# Substitutions in a minibinder against methylmalonyl-CoA epimerase

The target was methylmalonyl-CoA epimerase.

Target sequence: MLGRLNHVAIAVPDLEGARRSYAEMFGAEVSAVEDQAEHGVRTVFVTLANTKIELLGVLGDASPIAAFLAKNPAGGIHHLCYEVDDLDAACERVVAQGARLLGPPRTGAHGKPVVFVHPKDVCGTLTELEQA

Starting minibinder sequence: MKLKAKLYYNKKGKRIQAFLLAPKDMTEEEIEKYVEENEEKIAKRLKDKGYEVIAETVNNKEYPYGSGPVLLAYEVDDDAKKSDIKEIEKILLQ

This is the structural model for those sequences.
């Protein structure tokens, strides 16, 4: 069912600082900051050979990552995203195995259908599935 | 207003996870009002038809990043069968 690891998302308190650290400390290829107002976050992508890191910053007072950062003020891994060939079939399969979806498929920040699986059902890890 | 629902059968747990979707143009204020007016009424309709509602999950506040634009979410547990999906969907969309 799972294809490639699409990204690892890291929530950070200082997005511009994290962007500079990846570029300068690791020599990594980093994107510009992009505002994702519909999702209440700002993003930077760090491109790797086989996946990407999605750096997440707060955008707005109602940002959905604010509670995570309150509990993790230095930041940390927020979620993993796996690609799947058939998202609807994947949803049916994971629910059939006892996992809970946080919501049905919706268009993600990058235009692909996505779903999130409840972290208590996936080893404590918030897990995103994205239509390849 | 024409609403949509999406339901999934948990074969292992014999439960149904049911979502009632917010229309794209529905405001946050309209969503809150819909929830206040309808959450318990819909849960009662499910219970009146013999469905045990084990959770009334409305806009998962613990994991808001992953929840998306859901009006109401229910977990139905009464030795549920996949065939119950059609009836539960009708109850949600009444």
């Amino acid at each position: 069912m799972l294809g490639r690891l699409n990204h690892v998302a890291i929530a950070v308190p200082d997005l511009e600082g994290a962007r500079r650290s990846y570029a300068e400390m690791f020599g990594a290829e980093v994107s510009a900051v992009e505002d994702q107002a519909e999702h209440g976050v700002r993003t930077v992508f760090v491109t790797l050979a086989n996946t990407k890191i999605e750096l997440l910053g707060v955008l707005g007072d109602a940002s959905p990552i604010a509670a995570f950062l309150a509990k993790n003020p230095a930041g940390g891994i927020h979620h993993l995203c796996y690609e799947v060939d058939d998202l609807d079939a994947a949803c049916e399969r994971v629910v059939a195995q006892g996992a809970r979806l946080l919501g049905p498929p919706r268009t993600g920040a990058h235009g692909k259908p996505v779903v999130f699986v409840h972290p208590k059902d996936v080893c404590g890890t918030l897990t995103e599935l994205e239509q390849a | 207003m024409k609403l949509k629902a999406k339901l999934y059968y948990n074969k292992k747990g014999k439960r149904i996870q049911a979502f009632l979707l917010a229309p794209k143009d529905m405001t946050e204020e309209e969503i809150e009002k819909y929830v206040e007016e309808n959450e318990e009424k819909i849960a009662k309709r499910l219970k009146d038809k013999g469905y045990e509602v084990i959770a009334e999950t409305v806009n998962n506040k613990e994991y808001p990043y992953g929840s998306g634009p859901v009006l109401l979410a229910y977990e139905v547990d009464d030795d549920a069968k996949k065939s119950d999906i059609k009836e539960i969907e009708k109850i949600l969309l009444q």

All structures and binding outcomes here were predicted by scoring modelled interfaces, and none was measured.

## The first and second strands

N10L, in the binder's first strand, was predicted to bind worse than the starting design. The asparagine had rested against target V95, whereas the leucine met target G98. Binder K12 gained a hydrogen bond to target Q97, but binder Y8 and Y65 lost their packing on target C91 and I65, respectively. A bulkier, nonpolar side chain may have shifted how the binder sat.

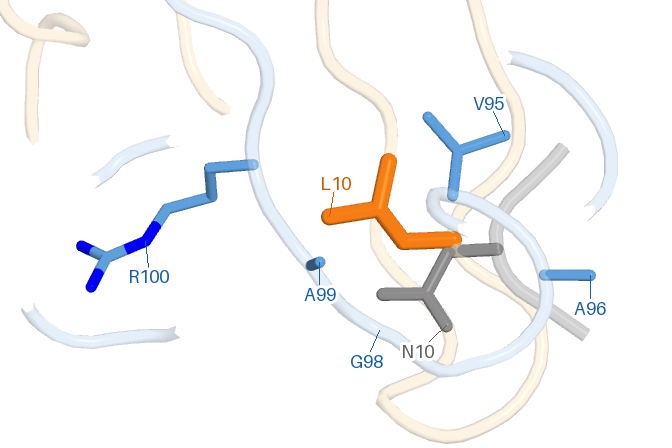
N10L near target V95, A96 and G98, with the old side chain in gray, the new one in orange and target residues in blue. Only one of the repeated predictions is pictured each time, with dashes for its possible hydrogen bonds; a bond that most other predictions lack is treated as absent in the text.

F19Y, in the second strand, scored far below the starting design. The phenylalanine had lain along the target loop of L101, L102, G103 and P104, and the tyrosine variant could not be placed reliably. The added hydroxyl may have been hard to accommodate on this largely nonpolar surface.

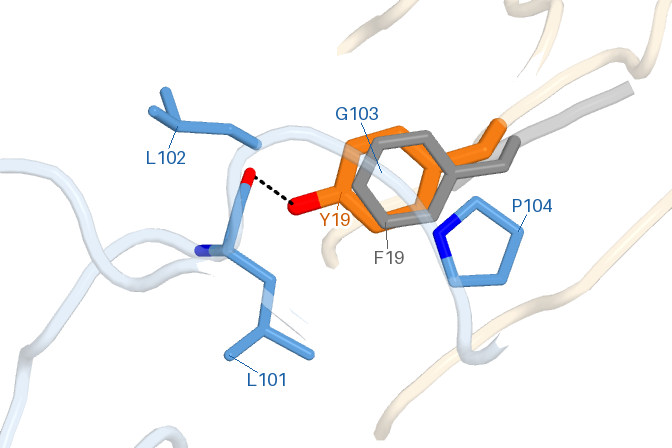
F19Y beside target L101, L102, G103 and P104.

F19W was expected to reduce affinity relative to the starting design. Tryptophan kept target L101, G103 and P104 but lost L102, and binder Q17 stopped packing on target L101. New contacts from binder Y8 to target P105, and from binder N10 and K12 to target G98, evidently did not compensate. Both replacements enlarged residue 19, suggesting that phenylalanine already filled the available space.

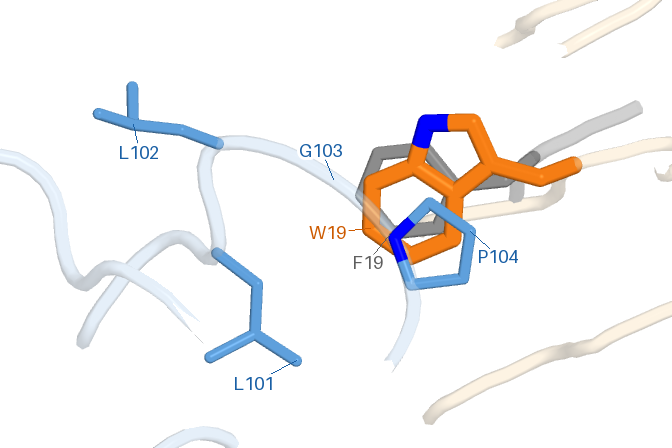
F19W with the target loop from L101 to P104.

L21V, also in the second strand, was predicted to stabilize the complex and became the best design so far. Valine touched target P104 just as leucine had, and binder V70 now packed there too. The shorter, β-branched side chain suits a strand and may have let the neighbouring binder loop close in on the proline. Subsequent variants carried L21V.

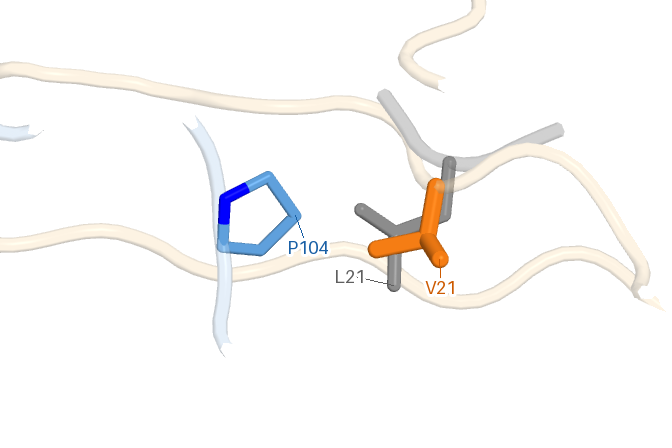
L21V next to target P104.

## The loop around binder G68 and the first strand

G68A was inferior by the score to the best design so far. Glycine had only grazed target R106, while alanine packed on both P104 and R106. The surrounding loop also changed partners: binder Y63 left target H118, binder P64 reached target H78, and binder Y65 exchanged target P64 and I65 for H39 and A109. The methyl group probably gained its local contact at the cost of a loop conformation that glycine allowed.

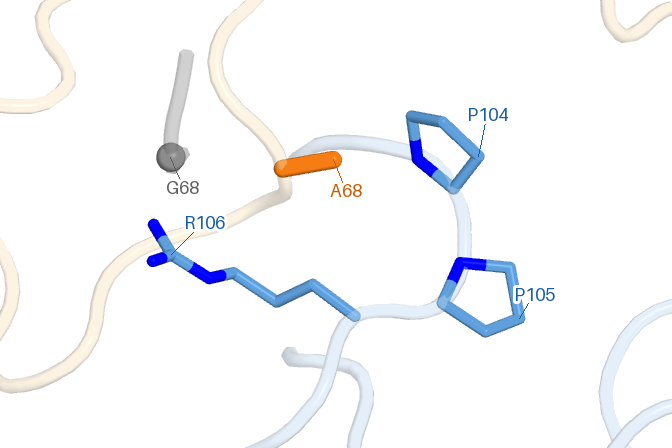
G68A near target P104, P105 and R106, with the old binder superimposed on the new pose.

Y9P was predicted to destabilize the complex greatly. Neither side chain had more than marginal contact with target V95 and A96. However, binder K11 lost its backbone hydrogen bond to target A96, binder Y8 lost target E92, and binder V21 lost target P104. Proline lacks an amide hydrogen and restricts the backbone, so it probably distorted the strand that positioned these contacts.

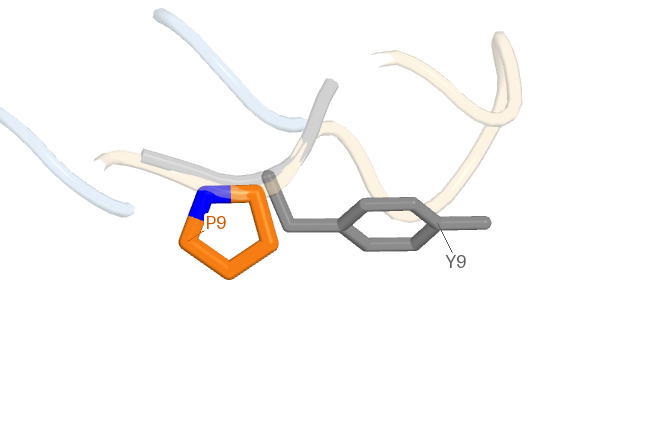
Y9P, with no target residue close enough to be drawn.

## Binder S67 beside the target loop

S67F scored below the best design so far. The serine had skimmed target L102 and G103. Phenylalanine formed a hydrogen bond to target R106 through its backbone, but its ring found no packing partner, and binder V21 came away from target P104. The extra bulk may have displaced the loop without burying useful surface.

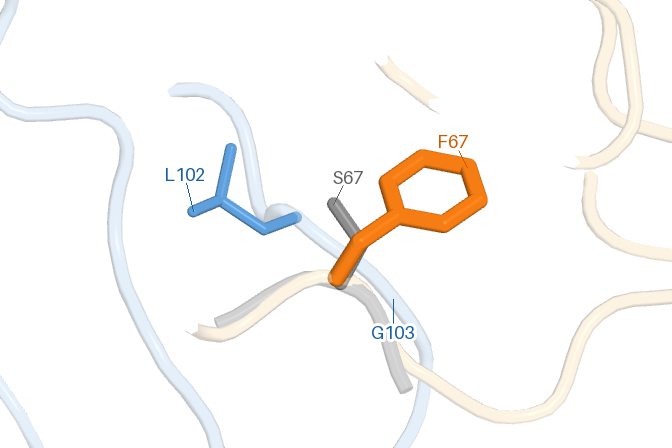
S67F beside target L102 and G103.

S67E was expected to reduce affinity sharply, and no dependable binding pose emerged. A longer, charged side chain may have been poorly suited to the leucine and glycine next to the original serine. Since phenylalanine also fared worse, a small residue seemed preferable here.

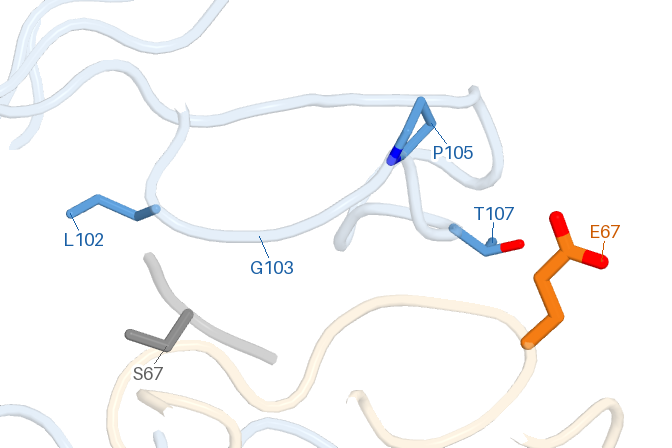
S67E near target L102, G103, P105 and T107, with the variant superimposed on the earlier design's pose.

## Strand positions facing target R100 and the helix

E75L, in the fourth strand, was predicted to bind far worse than the best design so far. The glutamate had packed on target R100 in the starting design but only brushed it once L21V was present. The leucine variant had no reliable pose. So light a contact did not explain the drop, although losing a negative charge near the arginine may have contributed.

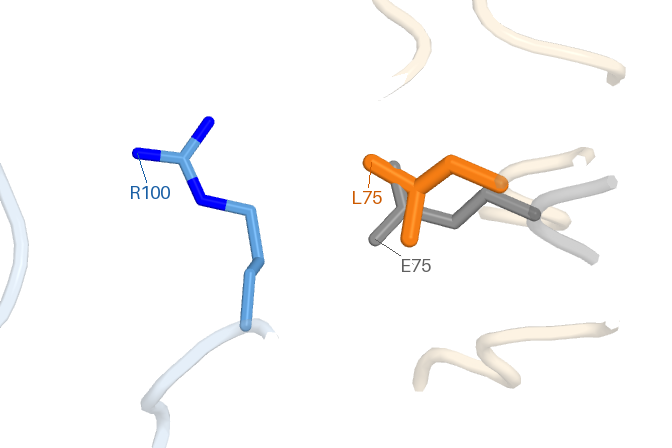
E75L opposite target R100.

Y8D, in the first strand, scored far below the best design so far. The tyrosine had covered C91, E92 and V95 on the target helix, together with L101 in the following loop. With aspartate, the binder's position became uncertain. A short acid could hardly replace that broad ring surface, and it might have been repelled by target E92.

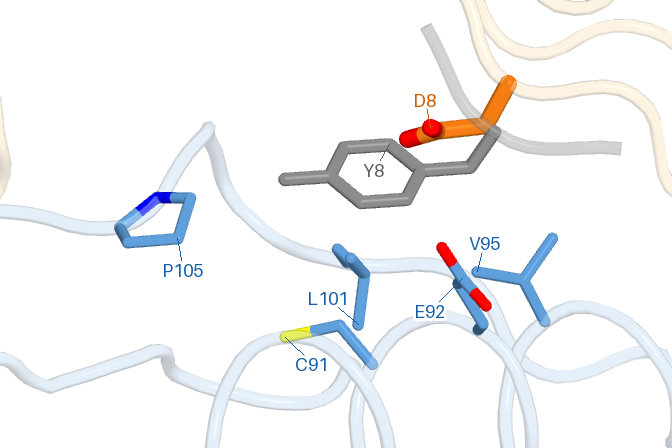
Y8D facing target C91, E92, V95 and L101.

E75T was markedly inferior by the score and likewise gave no trustworthy pose. Threonine is polar and favors strands, yet it did not stand in for the glutamate at the edge of target R100. Both replacements were shorter and uncharged, consistent with a role for long-range attraction to the arginine, though an effect on the binder's own fold remained possible.

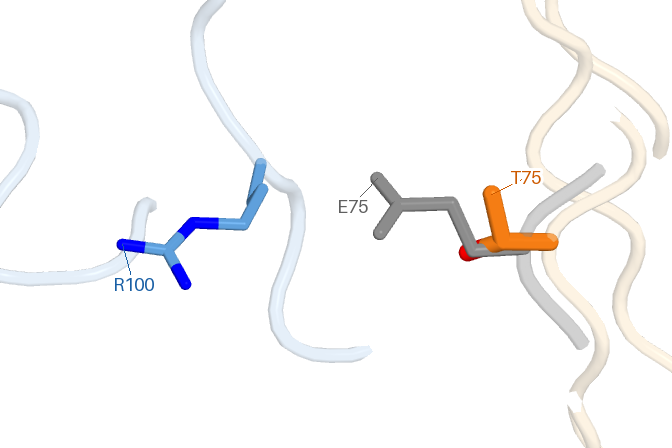
E75T near target R100.

## Loop positions 70 and 65 of the binder

V70W was predicted to destabilize the complex relative to the best design so far. Tryptophan preserved the valine's packing on target P104 and added a hydrogen bond to the backbone of target L102. The contacts therefore did not account for the result, though fitting a large indole into the loop may have caused strain.

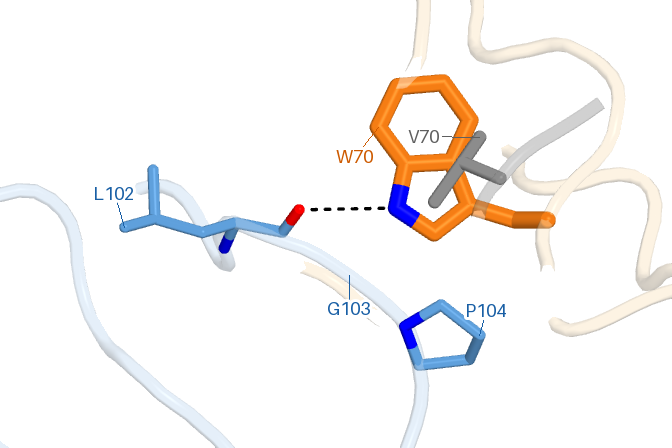
V70W beside target L102, G103 and P104.

Y65F scored about level with the best design so far and was not carried forward. Both rings packed against target P64, I65, H78, H79 and F116, and both residues hydrogen-bonded to target R106 through their backbone. Phenylalanine touched target L56 in place of V41. The ring and main chain thus appeared to do the work, with little net contribution from the hydroxyl.

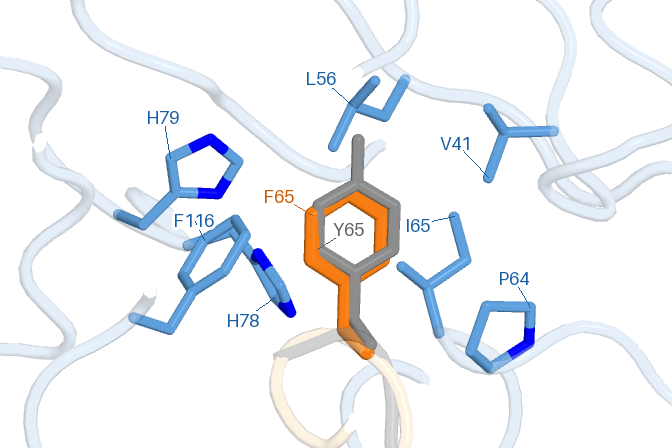
Y65F among target V41, L56, P64, I65, H78, H79 and F116.

## The first strand and its adjoining loop

For N10A, a large reduction in affinity was expected. Alanine still touched target V95, as asparagine had, and binder E75 gained packing on target R100. However, binder K11 stopped packing on target A96 and binder V21 lost target P104. Because both a larger and a smaller nonpolar residue fared worse here, the asparagine's amide may have helped to shape the adjoining loop.

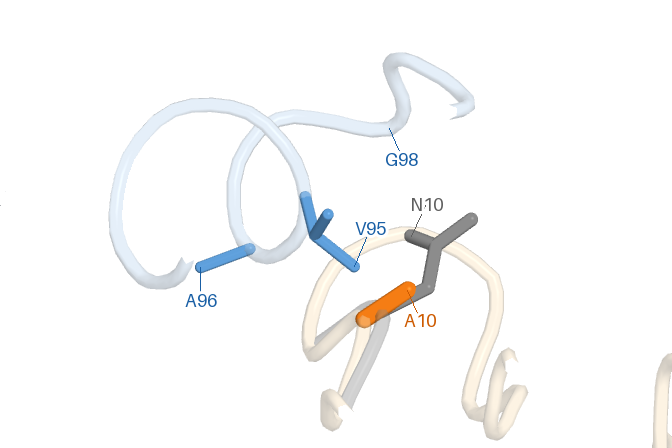
N10A near target V95, A96 and G98.

Y8F was predicted to bind much worse than the best design so far. The ring retained target C91, V95 and L101 but no longer reached E92, and the backbone hydrogen bond between binder K11 and target A96 disappeared. The hydroxyl made no identified hydrogen bond, but it may have helped seat the strand against the helix. Together with Y8D, this suggested that the site needed the whole tyrosine.

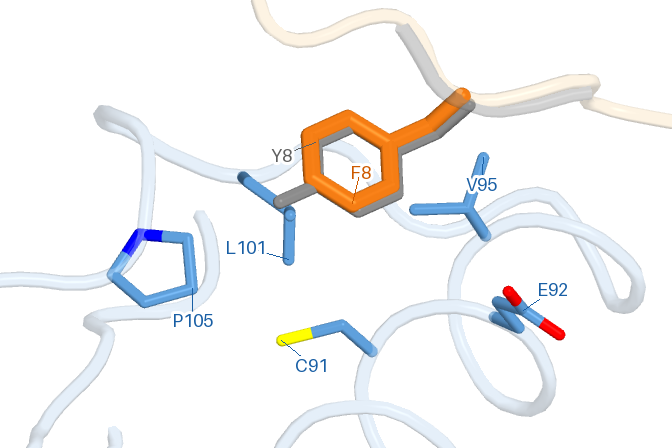
Y8F against target C91, E92, V95 and L101.

K12Y, in the loop after the first strand, fell far below the best design so far in score. The lysine had packed on target Q97 and shared a backbone-to-backbone hydrogen bond with target A96. The tyrosine variant could not be positioned with confidence. A flexible, positively charged side chain may have suited the helix's partly negative C-terminal end better than a bulky ring.

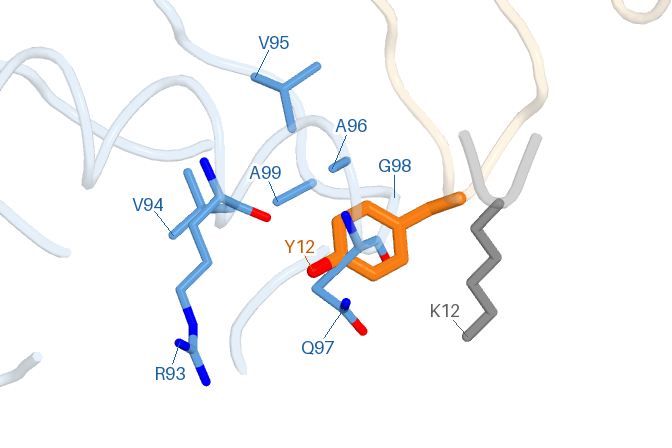
K12Y near target V95, A96, Q97 and G98, with the variant superimposed on the earlier design's pose.

K6R, in the first strand, was expected to enhance affinity and was retained alongside L21V. Arginine packed on target P104, as lysine had, while binder V70 lost its contact with that proline. The contacts gave no clear reason for the gain. The flat guanidinium group may have covered the proline ring better while preserving the positive charge.

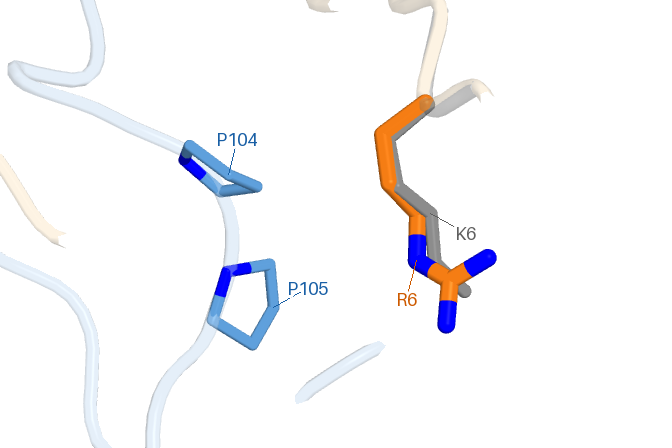
K6R beside target P104 and P105.

## The complete interface

The best design overall was K6R/L21V, which was predicted to bind far better than the starting design and had a confidently modelled interface.

Final minibinder sequence: MKLKARLYYNKKGKRIQAFLVAPKDMTEEEIEKYVEENEEKIAKRLKDKGYEVIAETVNNKEYPYGSGPVLLAYEVDDDAKKSDIKEIEKILLQ

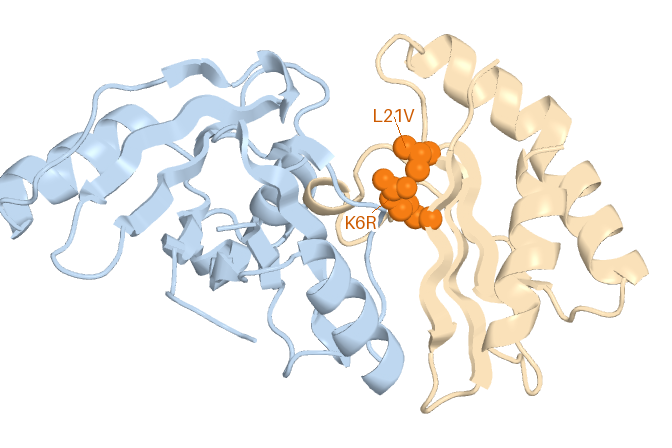
The whole final complex, with the target in pale blue, the binder in pale orange and the side chains changed by K6R/L21V as orange spheres.

Along the target loop from R100 to P104, the predictions favored closely fitted side chains. Binder F19 spanned L101 to P104, and neither tyrosine nor tryptophan replaced it well. Both retained substitutions touched target P104, where arginine was preferred at binder position 6 and a compact valine at 21. Binder Q17 and N60 hydrogen-bonded to the backbone of target L101 and L102, respectively, and binder P69 packed on target P104 and R106, although these binder positions were never varied.

At the target helix, the predictions favored tyrosine at binder position 8, asparagine at 10 and lysine at 12, with the backbones of binder K11 and K12 bonded to target A96. The site lined by target I65, H78, H79 and F116 accepted either tyrosine or phenylalanine at binder position 65, while binder Y63 covered target L102, H118 and P119.

The predictions disfavored proline at binder position 9, added bulk at 67, 68 or 70, and loss of the glutamate at 75. They favored keeping these lightly contacting or peripheral residues as they were, since extra contacts there did not by themselves improve modelled binding.